# Reading a nanobody interface with a bacterial toxin, one mutation at a time

An aspartate is the most distinctive residue at this site on the target, a bacterial toxin. It sits in a strand beside a second aspartate, making an acidic pair flanked by leucine and isoleucine.

Target sequence: MKPFNWNHIKNQQLIEDRQISFEDILFFIQKGRLLDDIEHPNKTKYLNQRVFVVEVDEYAYLVPYIESDNEIFLKTVIPSRKATKQYLGGKS

The binder is a 125-residue nanobody (VHH), which starts as: QVQLVESGGGLVQAGGSLRLACIASGRTSSIRLMAWFRQAPGKEREFVAAITWIGGITYYGESVKGRFTISRDNAKNTVYLQMNRLKPEDTAVYFCAAGERVNRGNLGPSNMDFWGQGTQVTVSS

In silico complex, binder last:
């Protein structure tokens, strides 16, 4: 597996602002909470970016990333009401 | 753009084990999911197992959970299916498949973008 990396200042901002870190994202991916891995929906603005959809505590988070030969670089973590409805559907 | 070649099929007695391999070639950087399906004569393709390209997350069909293990070798672009405690009902052609996205809610054949030719697995009683 390619190593994961990120901007450490951005990670600190996520911890302070949203109480979630990139390390948390990796933990939940490893626990089988990866709901999807897709091309970024805005291909014109975010060419060559992809998005992890990750479940954390019954809520879906979008994690834009760039894959290179050497690493998976995580850009940010975005809580998403739309993704939560789409992937977690609410209840059955 | 992506070619998948299965190997490791054959004849094995019930209770035995077999290891399938699937080698991906071509434009493999687009792959996000690798999966195994199987098809017995006169039946539809059945999902067996899948593994995500990133994170190594595994999914299993109910009939194989606990007996089959999917794994990936990053260096070889190869996915393996270790099949233990084989039963006659596991007899089928096993197909490797690959998808350009992970869609956990739909691991069916329609979500797969590339397919291999299949390898026969026969389990005798």
């Amino acid at each position: 597996m390619k190593p994961f990396n990120w901007n450490h200042i951005k990670n600190q901002q996520l911890i302070e602002d949203r109480q979630i870190s990139f390390e948390d994202i990796l933990f939940f991916i490893q626990k089988g909470r990866l709901l999807d891995d897709i091309e970024h929906p805005n291909k014109t603005k975010y060419l060559n970016q992809r998005v992890f959809v990750v479940e954390v505590d019954e809520y879906a988070y979008l994690v834009p990333y760039i894959e290179s030969d050497n690493e998976i670089f995580l850009k940010t973590v975005i809580p998403s009401r739309k993704a939560t409805k789409q992937y977690l559907g609410g209840k059955s | 753009q992506v070619q998948l070649v299965e190997s490791g099929g054959g004849l094995v007695q019930a209770g035995g084990s077999l290891r399938l391999a699937c080698i991906a070639s071509g434009r493999t950087s687009s792959i996000r999911l690798m999966a195994w399906f199987r098809q017995a004569p006169g039946k539809e393709r059945e999902f067996v197992a899948a593994i995500t390209w990133i994170g190594g997350i595994t999914y299993y069909g109910e009939s194989v959970k606990g007996r089959f293990t999917i794994s990936r070798d990053n260096a070889k672009n190869t996915v393996y299916l270790q099949m233990n405690r084989l039963k006659p009902e596991d007899t089928a052609v096993y197909f490797c498949a690959a998808g350009e996205r992970v869609n956990r809610g739909n691991l069916g054949p329609s979500n797969m973008d590339f397919w291999g030719q299949g390898t026969q697995v026969t389990v005798s009683s």

All structures and outcomes here are computed, and none has been confirmed by experiment. Numbering is sequential along each chain and follows no antibody scheme. Each variant is built on the running best and compared with it.

## 1. R104K

When R104K is introduced into the starting design, predicted binding improves. The start has no reliable placement on the toxin, so there are no Arg104 contacts to compare. In the variant, Lys104 of CDR3 hydrogen-bonds to the backbone of target Gly32, rests against target Leu35 and pairs its own backbone with that of Leu35.

Both side chains are positive, so lysine's shape or bonding geometry probably matters more than its charge. R104K is carried forward.

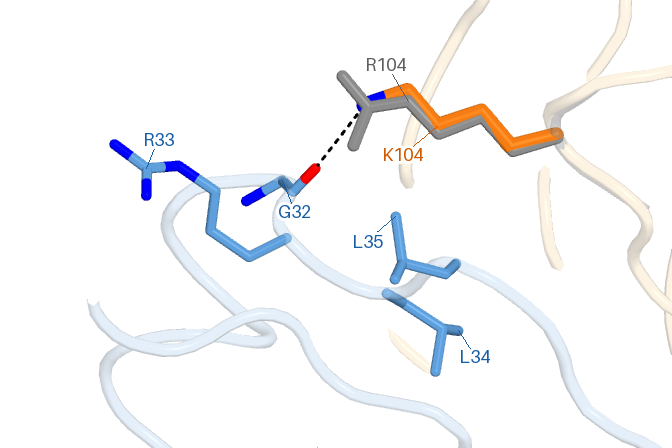
R104K beside target Gly32, Arg33, Leu34 and Leu35, with the old side chain in gray, the new one in orange and target residues in blue. Here and below, any dashes link polar atoms that lie close in one sampled model; the discussion ignores those that don't recur across predictions.

## 2. S29T

On this prediction, S29T would make essentially no difference to binding. Ser29 in CDR1 only grazes target Glu67, and threonine does the same. The extra methyl group apparently finds nothing useful to do at this edge of the interface, and the running best keeps serine.

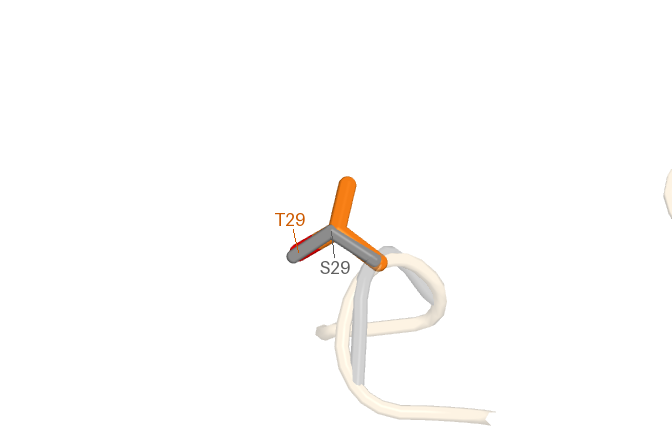
S29T, with no target residue near enough to be drawn.

## 3. G55W

In the modelled complex, the G55W variant binds far more favorably than the running best. Gly55 in CDR2 hardly reaches target Ile29, whereas tryptophan lies against target Phe4, Leu26, Ile29, Gln30 and Phe52.

These residues form a mostly hydrophobic patch where a helix, a strand and a loop meet. Covering it with a broad indole ring likely explains the gain, even though binder Ile57 loses contact with target Gly32. The running best is now R104K/G55W.

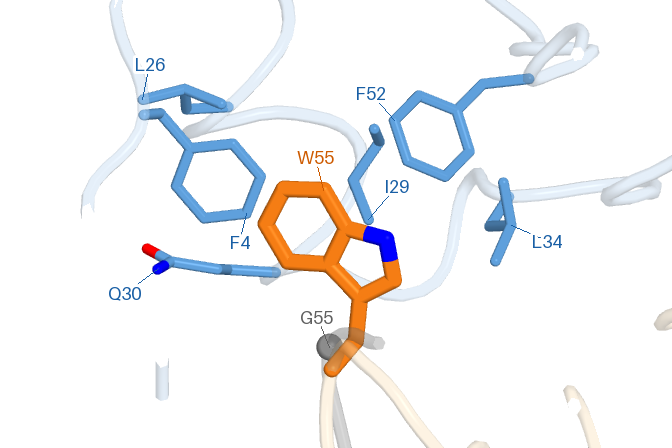
G55W among target Phe4, Leu26, Ile29, Gln30, Leu34 and Phe52.

## 4. N103Y

The computed verdict on N103Y is a loss. At this stage Asn103 in CDR3 only brushes target Leu35, Asp36 and Tyr87. Tyrosine settles against Asp36 and Tyr87, and binder Arg101 also gains packing against Asp36.

However, neighboring binder Val102 loses both its packing and its backbone hydrogen bond to that aspartate. The ring seems to make its contacts at the expense of the loop's fit along the strand, so Asn103 stays.

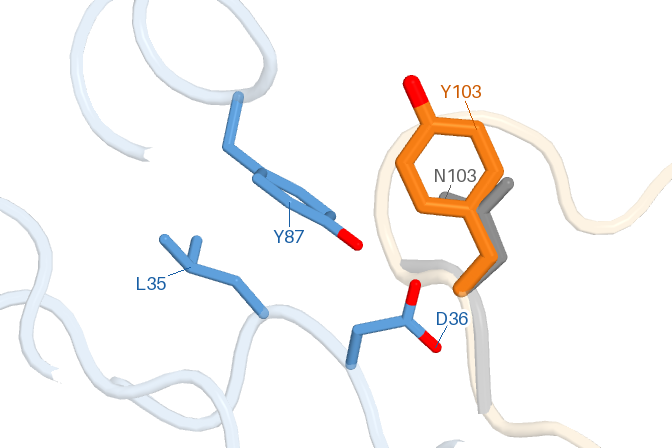
N103Y beside target Leu35, Asp36 and Tyr87.

## 5. L107Y

When L107Y goes into the running best, predicted binding improves. Neither leucine nor tyrosine at this CDR3 position keeps a consistent contact with the toxin, but binder Val102 now packs against target Leu34.

Tyrosine may help shape the loop, though the contacts do not establish a mechanism. The running best becomes R104K/G55W/L107Y.

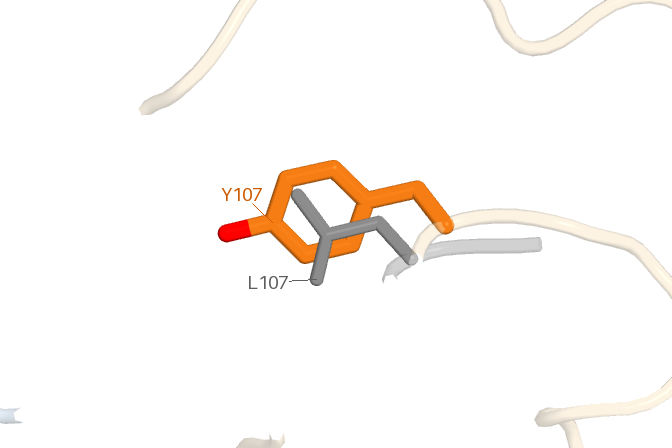
L107Y, with no target residue close enough to appear.

## 6. R101L

On this prediction, R101L would make binding much weaker. Arg101 in CDR3 forms a salt bridge with target Asp36, lies against target Ile38 and hydrogen-bonds to target Tyr87. Leucine preserves only the Ile38 contact.

A hydrocarbon side chain can imitate arginine's stem but not its charged tip, which is the likely problem. A new contact between binder Trp55 and target Leu34 does not compensate, and the mutation is dropped.

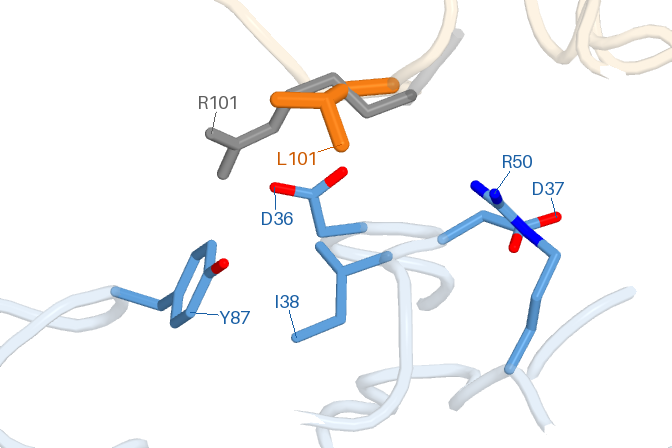
R101L with target Asp36, Asp37, Ile38, Arg50 and Tyr87.

## 7. R101E

Modelled with the toxin, the R101E variant binds far less favorably than the running best. Glutamate still touches target Ile38, but the salt bridge and the hydrogen bond to target Tyr87 are gone. Its negative charge now sits close to target Asp36, presumably turning attraction into repulsion. Arg101 stays.

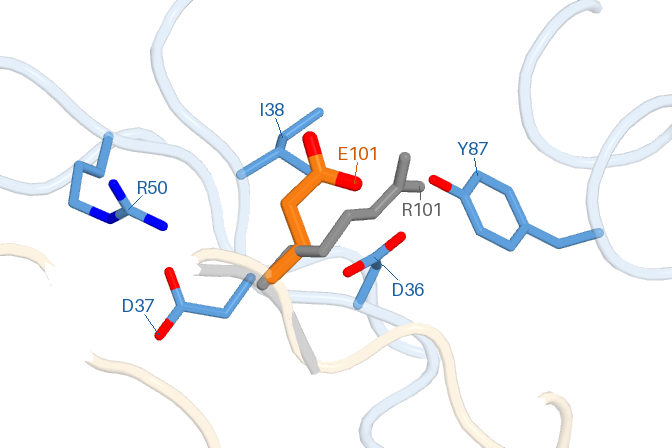
R101E with target Asp36, Asp37, Ile38, Arg50 and Tyr87.

## 8. K104N

For K104N, the predicted verdict is a large loss. Asparagine retains the backbone pairing and packing with target Leu35 but loses the hydrogen bond to the backbone of target Gly32. Binder Asn103, whose backbone bonds to target Asp36 in the running best, loses that bond too.

The shorter, neutral side chain probably cannot reach Gly32. Since arginine also fares worse than lysine in the starting background, length and charge alone seem insufficient. Lys104 is retained.

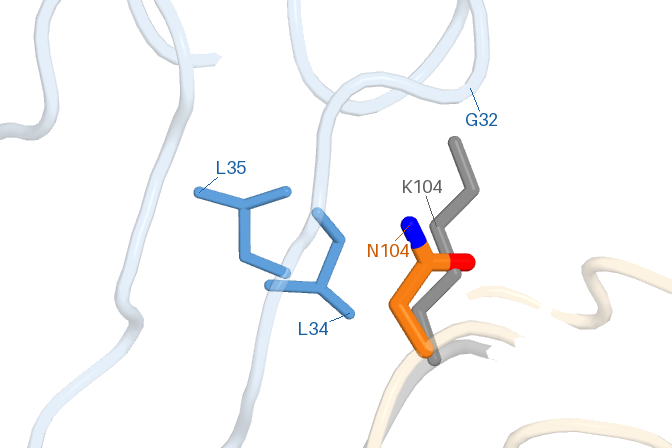
K104N beside target Gly32, Leu34 and Leu35.

## 9. V102T

Introducing V102T weakens predicted binding. Val102 in CDR3 nestles against target Leu34, Asp36 and Asp37, and its backbone hydrogen-bonds to Asp36. Threonine keeps that bond and the Asp37 contact but gives up the other packing, while binder Trp55 picks up Leu34.

Valine and threonine have nearly the same shape, which suggests that a hydroxyl is a poor substitute for a methyl group next to the target's leucine. Valine stays.

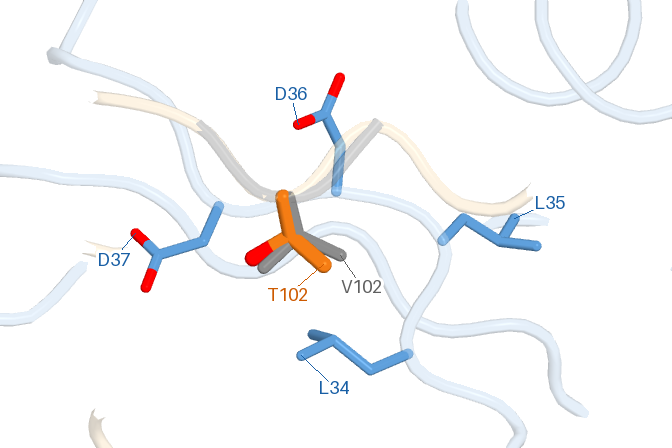
V102T along target Leu34, Leu35, Asp36 and Asp37.

## 10. N103R

On this prediction, N103R would make binding weaker. The backbone hydrogen bond from binder Asn103 to target Asp36 disappears, and arginine only skims target Leu35 and Asp36 without forming a salt bridge. A nearby opposite charge appears to be of little use unless the geometry lets the two meet. The mutation is not kept.

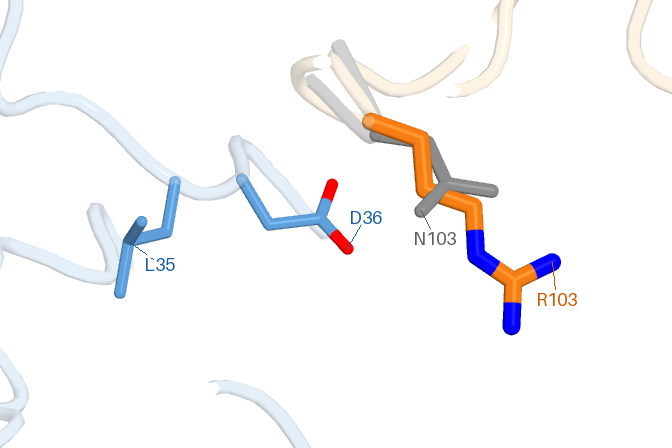
N103R beside target Leu35 and Asp36.

## 11. R32S

In the computed complex, the R32S variant binds far less favorably than the running best. Arg32 in CDR1 forms salt bridges with target Asp37 and Glu67 and a hydrogen bond with target Tyr65. It also packs against Asp37 and target Arg50, despite the latter's like charge.

Serine still touches Asp37 and makes hydrogen bonds to its backbone and to Arg50, but these apparently cannot replace the salt bridges and the Tyr65 bond. Contact with target Leu34 also passes from binder Val102 to binder Trp55. Arg32 stays.

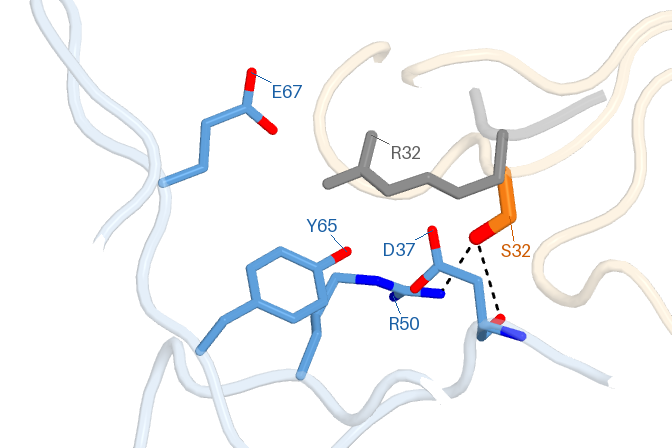
R32S with target Asp37, Arg50, Tyr65 and Glu67.

## 12. R101P

The computed verdict on R101P is a large loss. The variant cannot be placed reliably on the toxin, so its contacts are unknown. Proline lacks the group that arginine uses to engage target Asp36 and Tyr87, and its ring may also distort the CDR3 backbone. The running best is unchanged.

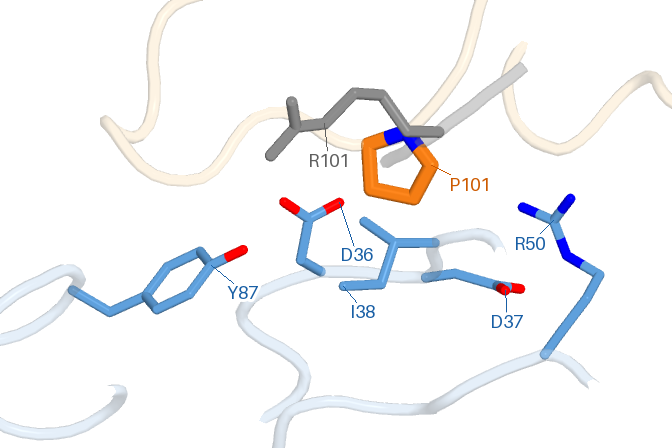
R101P laid onto the earlier design's pose, with target Asp36, Asp37, Ile38, Arg50 and Tyr87.

## 13. R101F

When R101F is introduced, predicted binding weakens sharply. Again there is no dependable pose to inspect. Phenylalanine is large but can neither pair with the charge of target Asp36 nor supply arginine's hydrogen bond to target Tyr87. As with leucine, hydrophobic bulk seems a poor replacement, and the mutation is discarded.

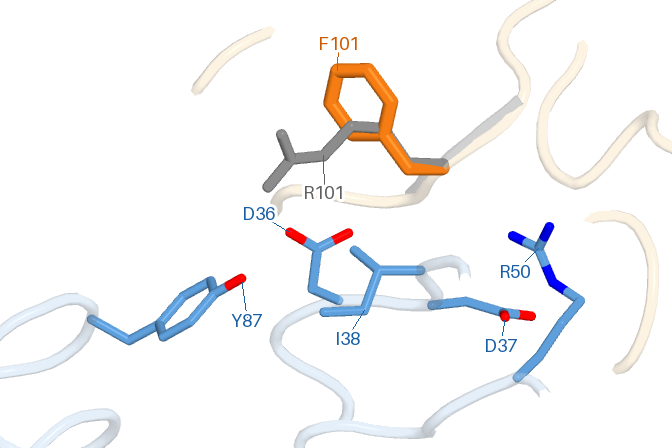
R101F laid onto the earlier design's pose, with target Asp36, Asp37, Ile38, Arg50 and Tyr87.

## 14. N103W

On this prediction, N103W would weaken binding. Tryptophan leans on target Asp36 and Tyr87 but lacks asparagine's backbone bond to Asp36. Binder Arg101 loses its hydrogen bond to Tyr87, and binder Val102 loses both its backbone bond to Asp36 and its contact with target Leu34.

As with tyrosine, a large ring here appears to unsettle its neighbors. Asn103 is retained.

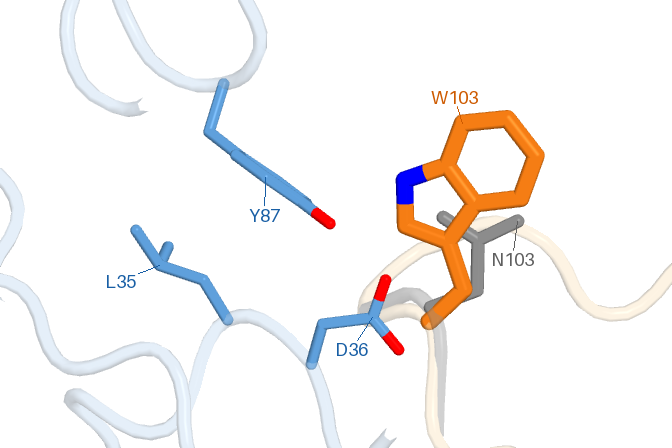
N103W beside target Leu35, Asp36 and Tyr87.

## 15. I57N

In the modelled complex, the I57N variant binds about as favorably as the running best. Ile57 in CDR2 rests against target Ile29, whereas asparagine hydrogen-bonds to that residue's backbone. Elsewhere, binder Ile54 loses contact with target Tyr65, and binder Arg101 loses its bond to target Tyr87.

The changes may roughly cancel, and they hint that the Tyr87 bond is not Arg101's main contribution. With no clear gain, Ile57 stays.

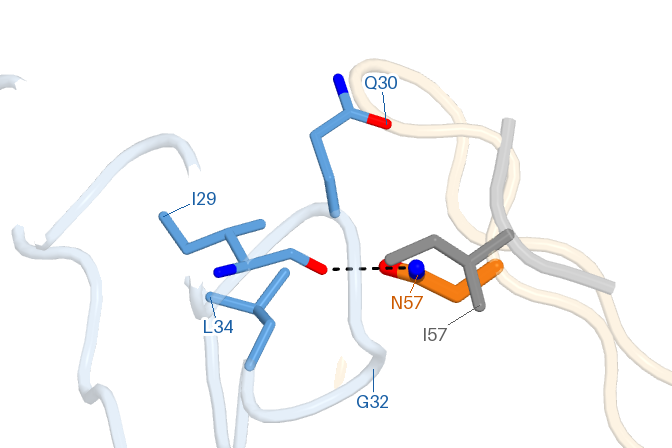
I57N near target Ile29, Gln30, Gly32 and Leu34.

## 16. R101G

For R101G, the predicted verdict is a loss. Glycine gives up arginine's salt bridge, hydrogen bond and packing, leaving only glancing contact with target Asp36, Asp37 and Arg50. Binder Val102 also comes away from target Leu34.

The missing charged group again seems the likely cause, though the contacts do not explain why glycine costs less than the other replacements. Arg101 is kept.

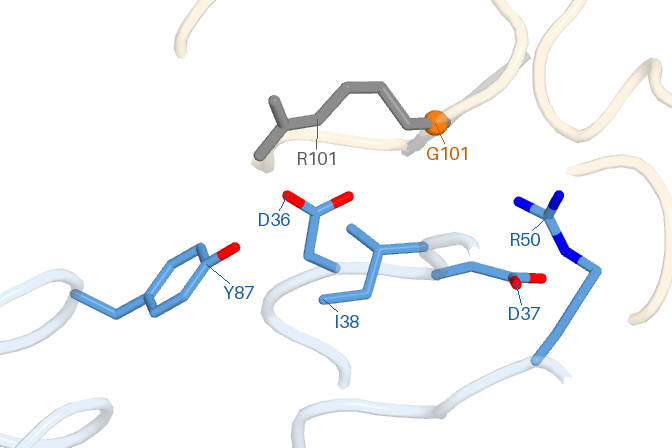
R101G with target Asp36, Asp37, Ile38, Arg50 and Tyr87.

## 17. R32D

When R32D enters the running best, predicted binding is greatly weakened. The variant has no trustworthy pose, but in the earlier arrangement it would put a negative charge where arginine bridges target Asp37 and Glu67. Together with the serine result, this suggests a need for a long, positive side chain. The mutation is dropped.

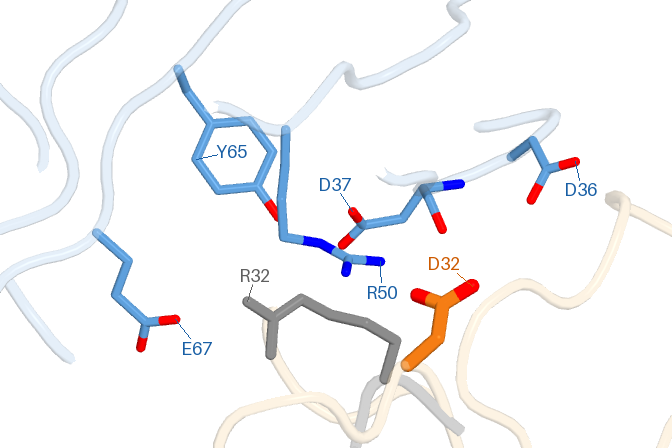
R32D laid onto the earlier design's pose, with target Asp36, Asp37, Arg50, Tyr65 and Glu67.

## The final design and what the target wants

The overall best is R104K/G55W/L107Y. It is predicted to bind far better than the start, with moderate confidence in the modelled interface.

Final sequence: QVQLVESGGGLVQAGGSLRLACIASGRTSSIRLMAWFRQAPGKEREFVAAITWIWGITYYGESVKGRFTISRDNAKNTVYLQMNRLKPEDTAVYFCAAGERVNKGNYGPSNMDFWGQGTQVTVSS

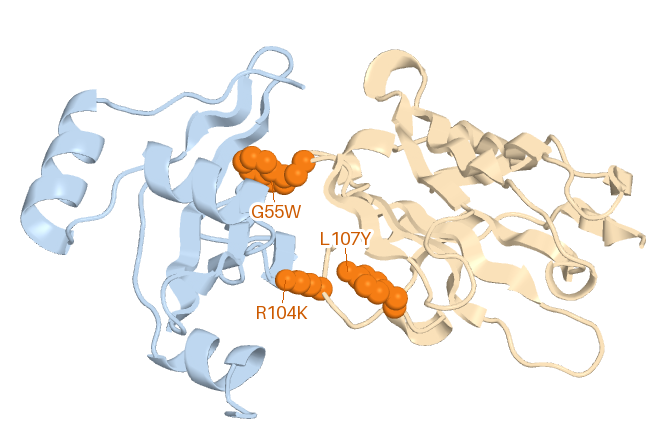
The whole final complex, with the target in pale blue, the binder in pale orange and the side chains changed by R104K/G55W/L107Y as orange spheres.

The predictions favor hydrophobic coverage from CDR2. Binder Trp55 covers the patch around target Phe4, Leu26, Ile29 and Phe52. Binder Ile54, which is never varied, adds contacts with target Phe4, Phe52, Tyr65 and Ile72.

They also favor arginines facing the target's acidic residues: binder Arg32 for Asp37 and Glu67, and binder Arg101 for Asp36. Along the target strand, CDR3 does best with nonpolar Val102, compact Asn103 and Lys104, all of which make hydrogen bonds through their backbones. Binder Tyr107 seems to help indirectly, while positions 29 and 57 each tolerate the one alternative tried.

On these predictions, the binder changes to avoid are replacing either arginine, putting a hydroxyl at 102, shortening Lys104 to asparagine, and placing a bulky side chain at 103, where each one tried costs backbone hydrogen bonding to target Asp36.